Side-chain choices in a minibinder for a bacterial prolyl isomerase

The target was a peptidyl-prolyl cis-trans isomerase from a Gammaproteobacteria bacterium. Its site comprised a largely hydrophobic pocket with a charged rim and, nearby, an exposed strand flanked by nonpolar patches.

Target sequence: MAEFHKNRLPPMLSRKPRTSKRLFGAREPVAPPPPQHLVEDGHVVTIDYKLLDETGRVLDTTEGRGLLSYIHGSDQLPRAFQEKLQGRQAGEKVNHQFGASEVYGPRDSANVTELERPLLEGVHEIKPGMRFQTMTDEGLRCVTVLDVDDNVVTVDLSHPLAGQKLLFTATVVSVRPAAREELASGKVL

Starting 65-residue minibinder: MTQKELEKLVLKLMEKYDIKKIAIFDDEYFPFRPIDHDLLAVYYTKKGEKKKMIIYPNGDYEVLN

The predicted pose of the binder on its target:
Amino acid sequence: MAEFHKNRLPPMLSRKPRTSKRLFGAREPVAPPPPQHLVEDGHVVTIDYKLLDETGRVLDTTEGRGLLSYIHGSDQLPRAFQEKLQGRQAGEKVNHQFGASEVYGPRDSANVTELERPLLEGVHEIKPGMRFQTMTDEGLRCVTVLDVDDNVVTVDLSHPLAGQKLLFTATVVSVRPAAREELASGKVL
Amino acid sequence: MTQKELEKLVLKLMEKYDIKKIAIFDDEYFPFRPIDHDLLAVYYTKKGEKKKMIIYPNGDYEVLN
């Protein structure tokens, strides 16, 4: 692996003028590379990522689905993930293991509750393992169906990843300042 | 749209359509992934009417019969 590193940046465009040829090779001054933006508040950050559980199972990934863009400092991405991306630039990689409660809190049996069955009927057959979002006192929550009987649906209000150790791996693909419209709307355009 | 944008939209819809309970189904749900696909929602109104709507990724929606 020591022999596997990128070639050193050559002396930029090391070609010299040739007598009978139109040349880029009269060595034009090499433009400096564009400034690298750092991941920080007010920037649009684009990442390529995987999120894995402790057994190595992929929980989510950009692979096959396209890259993730978010506004750093917003609530579009959990703060814990943003903290690991803070200060990085395009090309940098992150690999971090989060503890079981660190991102989405602990799984708490107090979050297991019963819902009235009629809300969920008529659109889908309700089965254990199904997920849906519903409005709670704490806002819109994704809930998981644990059990279904004739009268009630038992659900877990815990975040699907609550209590889960998470391996976050990401590459920063690009960083740019957010446009005024993006900051005003809170949306990557 | 983001999940936070969806939450704001749902609060607005619950007031506009007098919704008592709503369930939003999403086979591709993940908490910080932008919503880039249509969502089916089923809801009760406070008058007891059960209805459906489609919520689009751009924040538009369509009430179904």

The binder's loop around Phe32 occupied the pocket, its first strand paired with the target at Gln133, and its first helix covered target Met135 and Leu140. All structures and binding effects described here were predicted by computation, and none was measured. Each mutant was compared with the baseline, the best design up to that point.

1. F32I, in the binder's loop, was predicted to strengthen binding. Phenylalanine had lain among target Tyr49, Leu68, Leu77, Pro78 and Phe81. Isoleucine kept Tyr49 and Phe81, exchanged the others for Leu51 and Asp60, and hydrogen-bonded to Asp60 through its backbone. The smaller, branched side chain may have let the main chain settle against the rim. This mutant became the baseline.

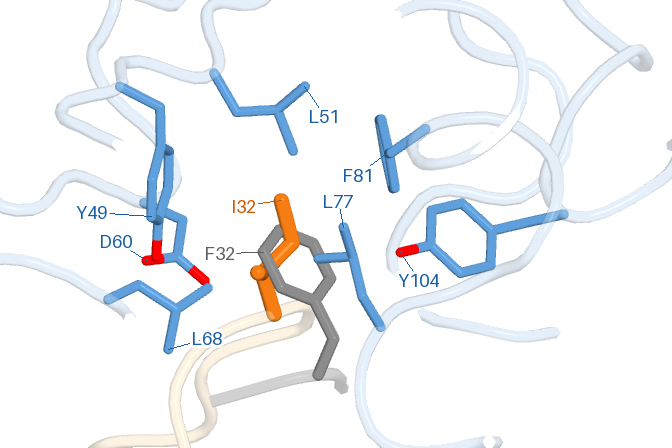
F32I, with the old side chain in gray, the new in orange, and target residues including Tyr49, Leu51, Asp60 and Phe81 in blue. In every panel, a dashed line is a polar contact in that particular model; the text follows the consensus of the predictions, so the two can differ.

2. E5Y, in the first helix, was predicted to be neutral. Glutamate had only grazed target Lys187, and tyrosine found no lasting partner, suggesting a peripheral position. Glu5 stayed in the binder.

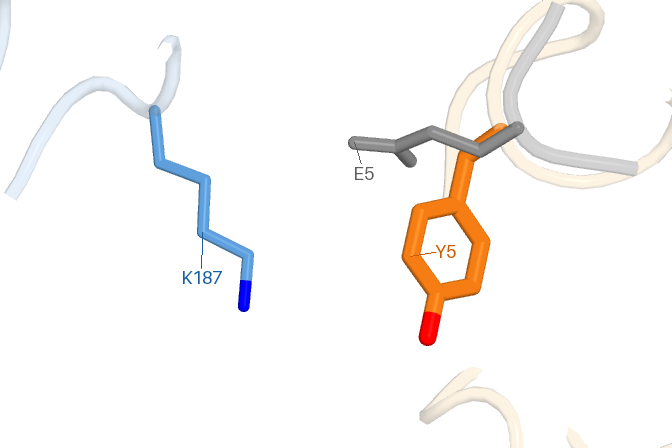
E5Y beside target Lys187.

3. With F30L, in the loop, predicted affinity increased. Both side chains rested against target Asp60 and Arg65, so the local contacts did not explain the gain. Elsewhere, binder Glu5 gained a salt bridge to target Lys187, binder Asp27 a hydrogen bond to target Arg131, and binder Arg33 a contact with target Tyr49, while binder Glu28 lost its salt bridge to target Arg65. The mutation was carried forward.

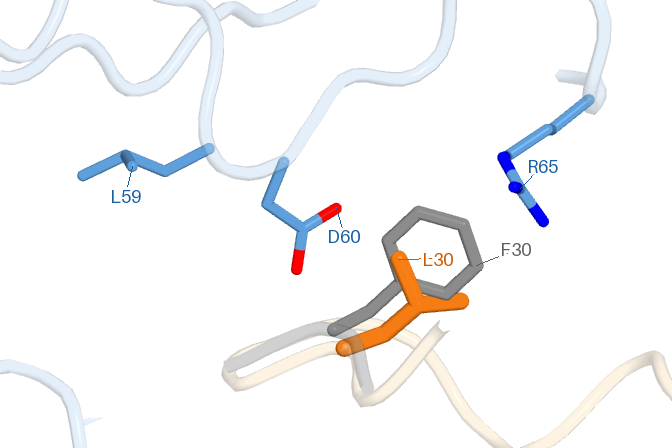
F30L with target Leu59, Asp60 and Arg65.

4. F25L, in the first strand, left predicted affinity about the same. The ring had touched target Leu120, Val123, His124 and Phe132, whereas leucine reached only Val123. The wider coverage apparently contributed little, and the baseline stood.

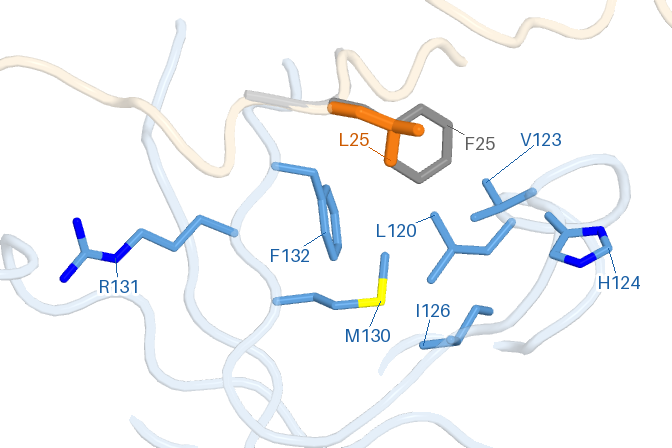
F25L among target Leu120, Val123, His124 and Phe132.

5. The loop mutation D27E was expected neither to help nor to hurt. Aspartate had hydrogen-bonded to the backbone of target Arg131, while the longer glutamate merely brushed Met130 and Arg131. That bond therefore seemed dispensable. The mutation was not kept.

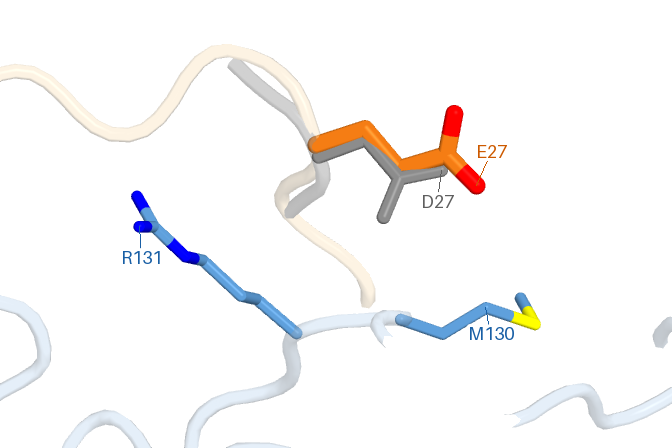
D27E near target Met130 and Arg131.

6. E7Y, in the first helix, scored level with the baseline and was set aside. Tyrosine preserved contact with target Gly139 and Leu140 and added Met135, but gave up the hydrogen bond to the Leu140 backbone. The added packing may have offset the lost bond.

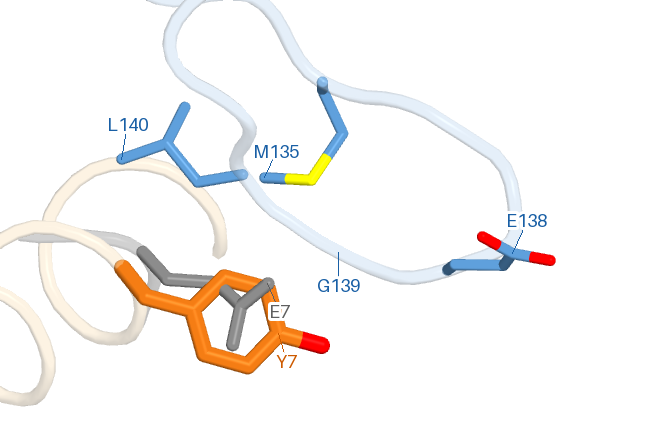
E7Y with target Met135, Gly139 and Leu140.

7. For V10Y, a turn further along the helix, the prediction was neutral. Tyrosine met target Met135 and Leu140, as valine had. Binder Gln3 and Leu6 gained contacts while binder Met14, Ile22 and Ala23 lost some, suggesting that the bulk only redistributed the packing. Valine was retained.

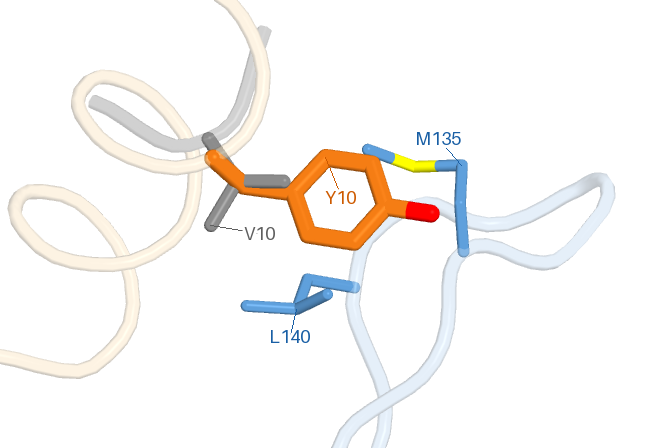
V10Y beside target Met135 and Leu140.

8. A23V, in the first strand, made no appreciable difference to predicted binding. Valine stayed against target Phe132 and traded Leu119 for Leu120, plausibly an even exchange of nonpolar neighbors. The baseline kept alanine.

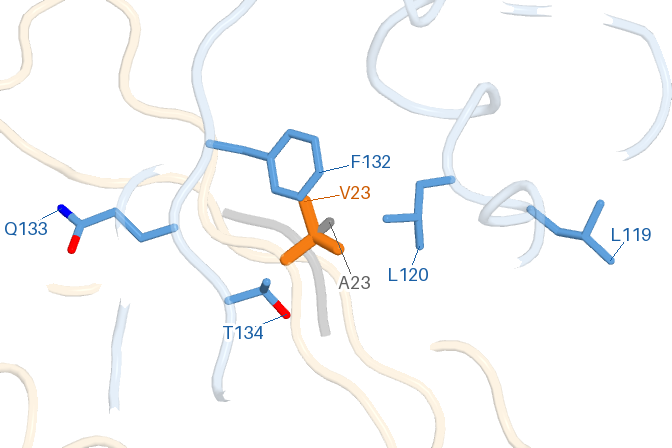
A23V with target Leu119, Leu120 and Phe132.

9. Y44R, in the second strand, was equivalent by the score and was not adopted. Tyrosine had leaned on target Pro118 and Leu119 and hydrogen-bonded to the Pro118 backbone. Arginine scarcely reached either, and binder Lys50 also lost its bond to Pro118. This edge of the interface appeared tolerant.

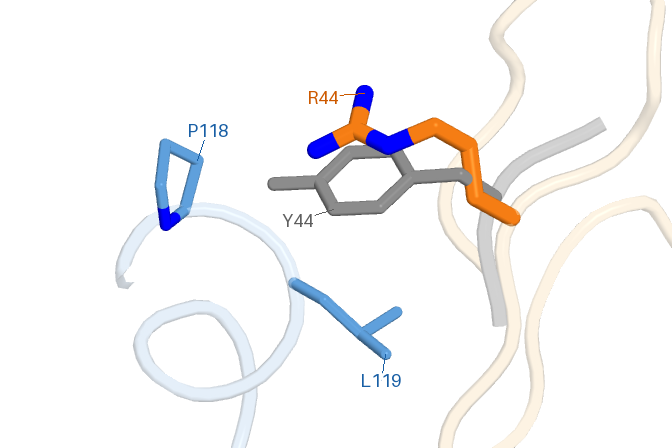
Y44R near target Pro118 and Leu119.

10. After L40D, also in the second strand, predicted affinity was essentially unchanged. Leucine had no persistent target contact in this baseline, and aspartate only skimmed target His124. The new charge probably remained in water, avoiding the cost of burial. Leucine stayed.

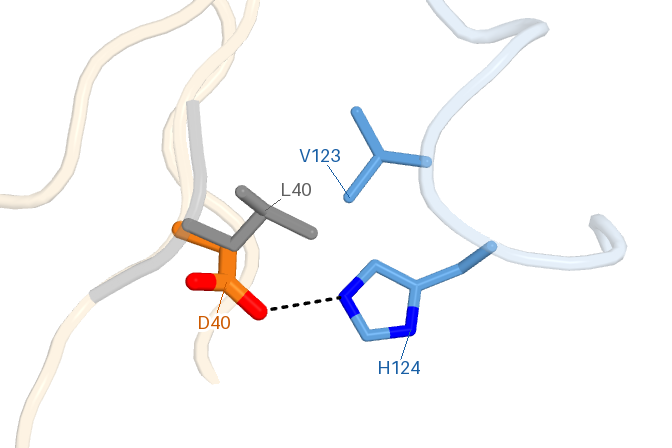
L40D with target Val123 and His124.

11. K52P, in the third strand, was predicted to be neutral. Lysine's contact with target Val123 disappeared, with nothing in its place. Proline often disrupts strands, and the contacts did not show why it was tolerated here. The baseline was unchanged.

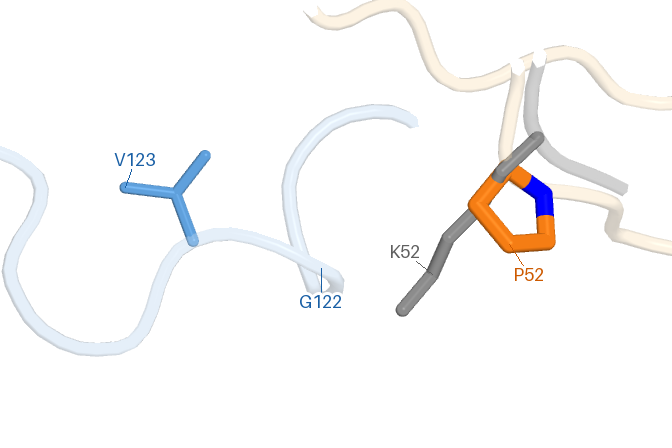
K52P beside target Gly122 and Val123.

12. R33Y, in the loop, was predicted to be beneficial. Arginine had contacted target Tyr49 and Arg65, hydrogen-bonded to the backbones of Arg65 and Gly66, and used its own backbone to bond to Asp60. Tyrosine preserved all of this, adding packing against target Thr62 and Leu68 and a backbone hydrogen bond to Tyr49. Binder Pro34 also reached target Leu68. The ring probably filled the rim better, and removing a positive charge beside target Arg65 may have contributed. This mutant became the baseline.

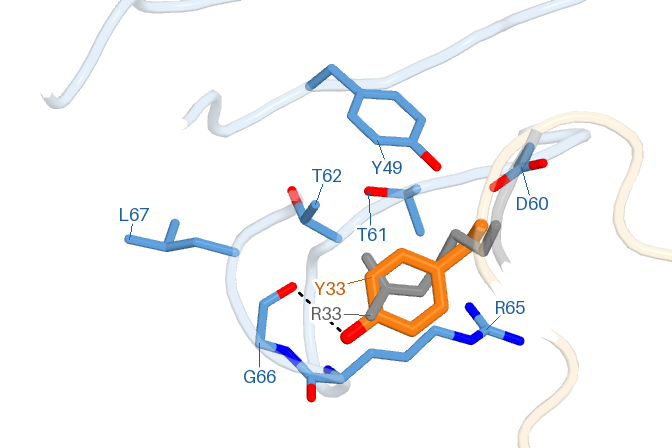
R33Y among target Tyr49, Asp60, Thr62, Arg65 and Gly66.

13. Y33L, at the same position, was predicted to weaken binding. Leucine still touched target Tyr49, Thr62, Arg65 and Leu68, but the hydrogen bonds to Tyr49, Asp60, Arg65 and Gly66 vanished. Nonpolar packing alone seemed unable to replace tyrosine, which was retained.

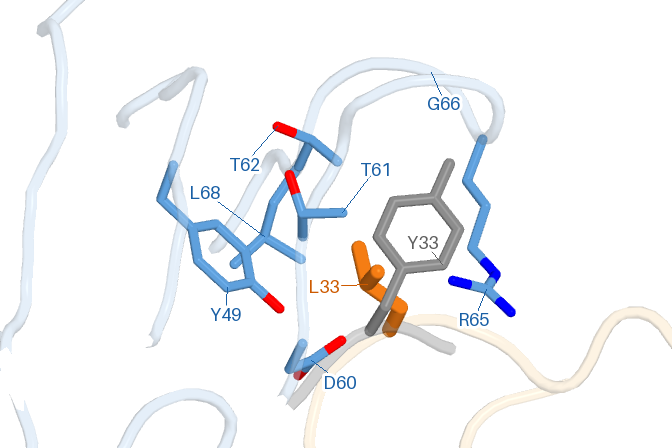
Y33L with target Tyr49, Thr62, Arg65 and Leu68.

14. L6P, in the first helix, was predicted to be strongly deleterious and was discarded. Leucine had sat against target Leu140, which proline hardly reached. Binder Gln3 and Ile24 lost a hydrogen bond and packing, respectively, with target Gln133, and binder Lys4 lost its salt bridge to target Asp75. Proline lacks the amide hydrogen needed within a helix, so distortion probably spread the damage beyond one side chain.

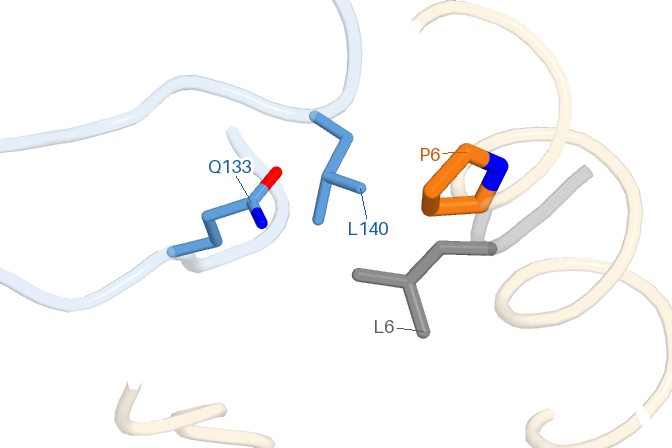
L6P near target Gln133 and Leu140.

15. Y43V, in the second strand, scored about the same as the baseline. Neither residue engaged the target consistently, which fitted a position outside the interface, although contacts shifted elsewhere. The mutation was dropped.

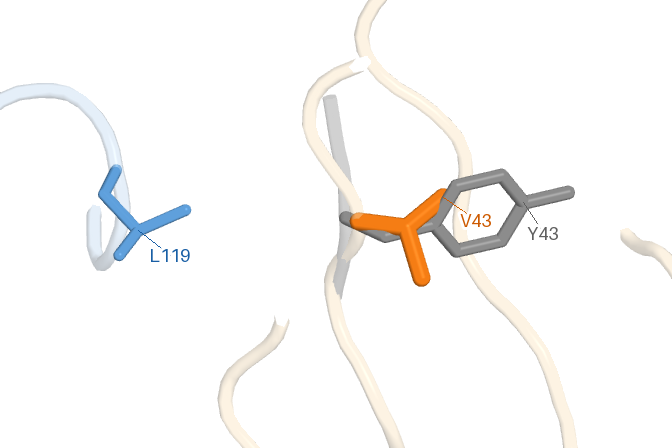
Y43V with target Leu119.

16. With F25Y, in the first strand, predicted affinity held steady. Phenylalanine had contacted target Leu120, Val123, Ile126 and Met130 in this baseline. Tyrosine lay against His124 and Met130 and hydrogen-bonded to the Leu120 backbone. Like F25L, this suggested a patch that accepted several sizable side chains equally. Phenylalanine remained.

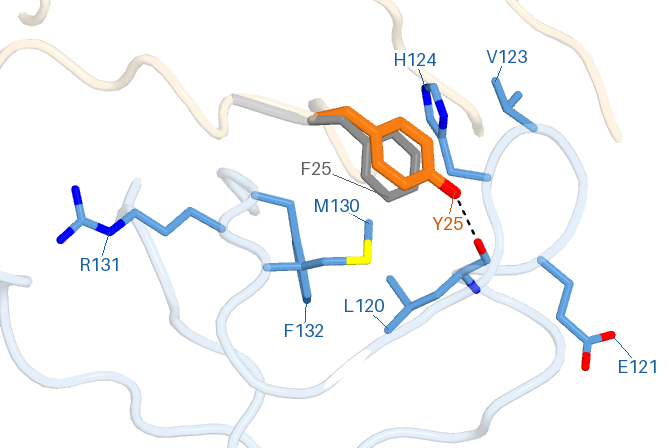
F25Y among target Leu120, Val123, His124 and Met130.

17. The loop mutation Y29F was expected to have little effect. Removing the hydroxyl eliminated a hydrogen bond to target His159, while the ring stayed against Gln133, Cys142 and Pro160. The bond may have been worth little more than one to water. The baseline kept tyrosine.

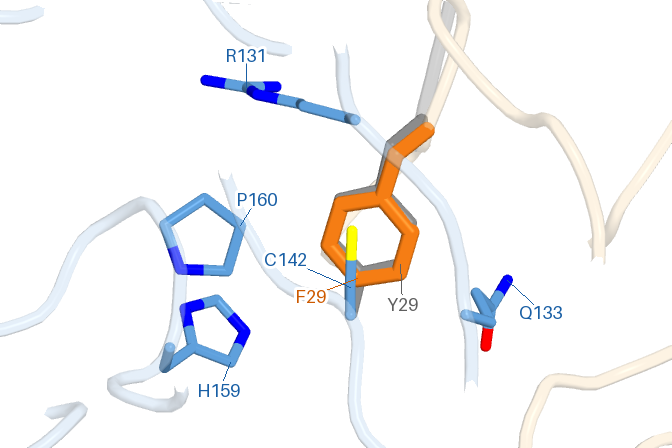
Y29F with target Gln133, Cys142, His159 and Pro160.

18. Y33G, in the loop, was inferior by the score and was not kept. Glycine maintained the backbone hydrogen bonds to target Tyr49 and Asp60 but lost the packing along the rim and the bonds to Arg65 and Gly66. Taken with the arginine and leucine variants, this implied that tyrosine's advantage lay in combining broad packing with hydrogen bonding.

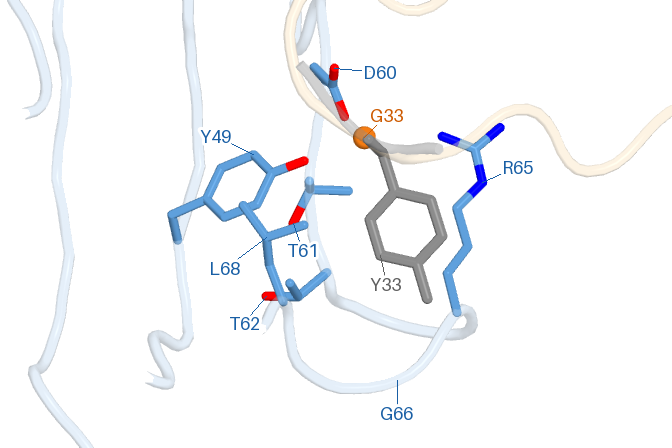
Y33G among target Tyr49, Asp60, Arg65 and Gly66.

The best design overall was F32I+F30L+R33Y. It was far superior to the starting design by the score, and its interface was predicted with confidence.

Final sequence: MTQKELEKLVLKLMEKYDIKKIAIFDDEYLPIYPIDHDLLAVYYTKKGEKKKMIIYPNGDYEVLN

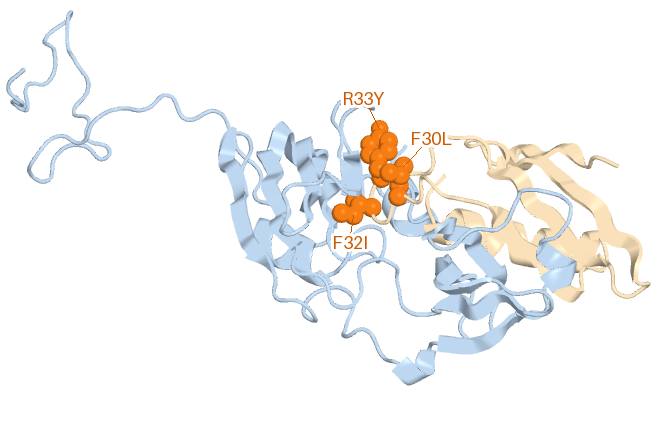
The final complex, with the target in pale blue, the binder in pale orange, and the side chains changed by F32I+F30L+R33Y as orange spheres.

The predictions favored refining the binder's loop, where every gain arose. They preferred leucine to phenylalanine at position 30, beside target Asp60 and Arg65, and isoleucine to phenylalanine at 32, in the pocket lined by target Tyr49, Leu51 and Phe81. At 33 they favored tyrosine, an aromatic residue able both to cover the rim and to hydrogen-bond to it.

The rest of the modelled interface relied on backbone bonds from binder Ile22, Ile24 and Asp26 to the target's exposed strand, and on nonpolar binder Leu6, Val10, Leu11 and Met14 over target Met135 and Leu140. Extra bulk at binder positions 7, 10 and 23, or an added hydroxyl at 25, brought no predicted benefit. The changes to avoid, by these predictions, were proline at position 6 of the helix and side chains at 33 that sacrificed either packing or hydrogen bonds.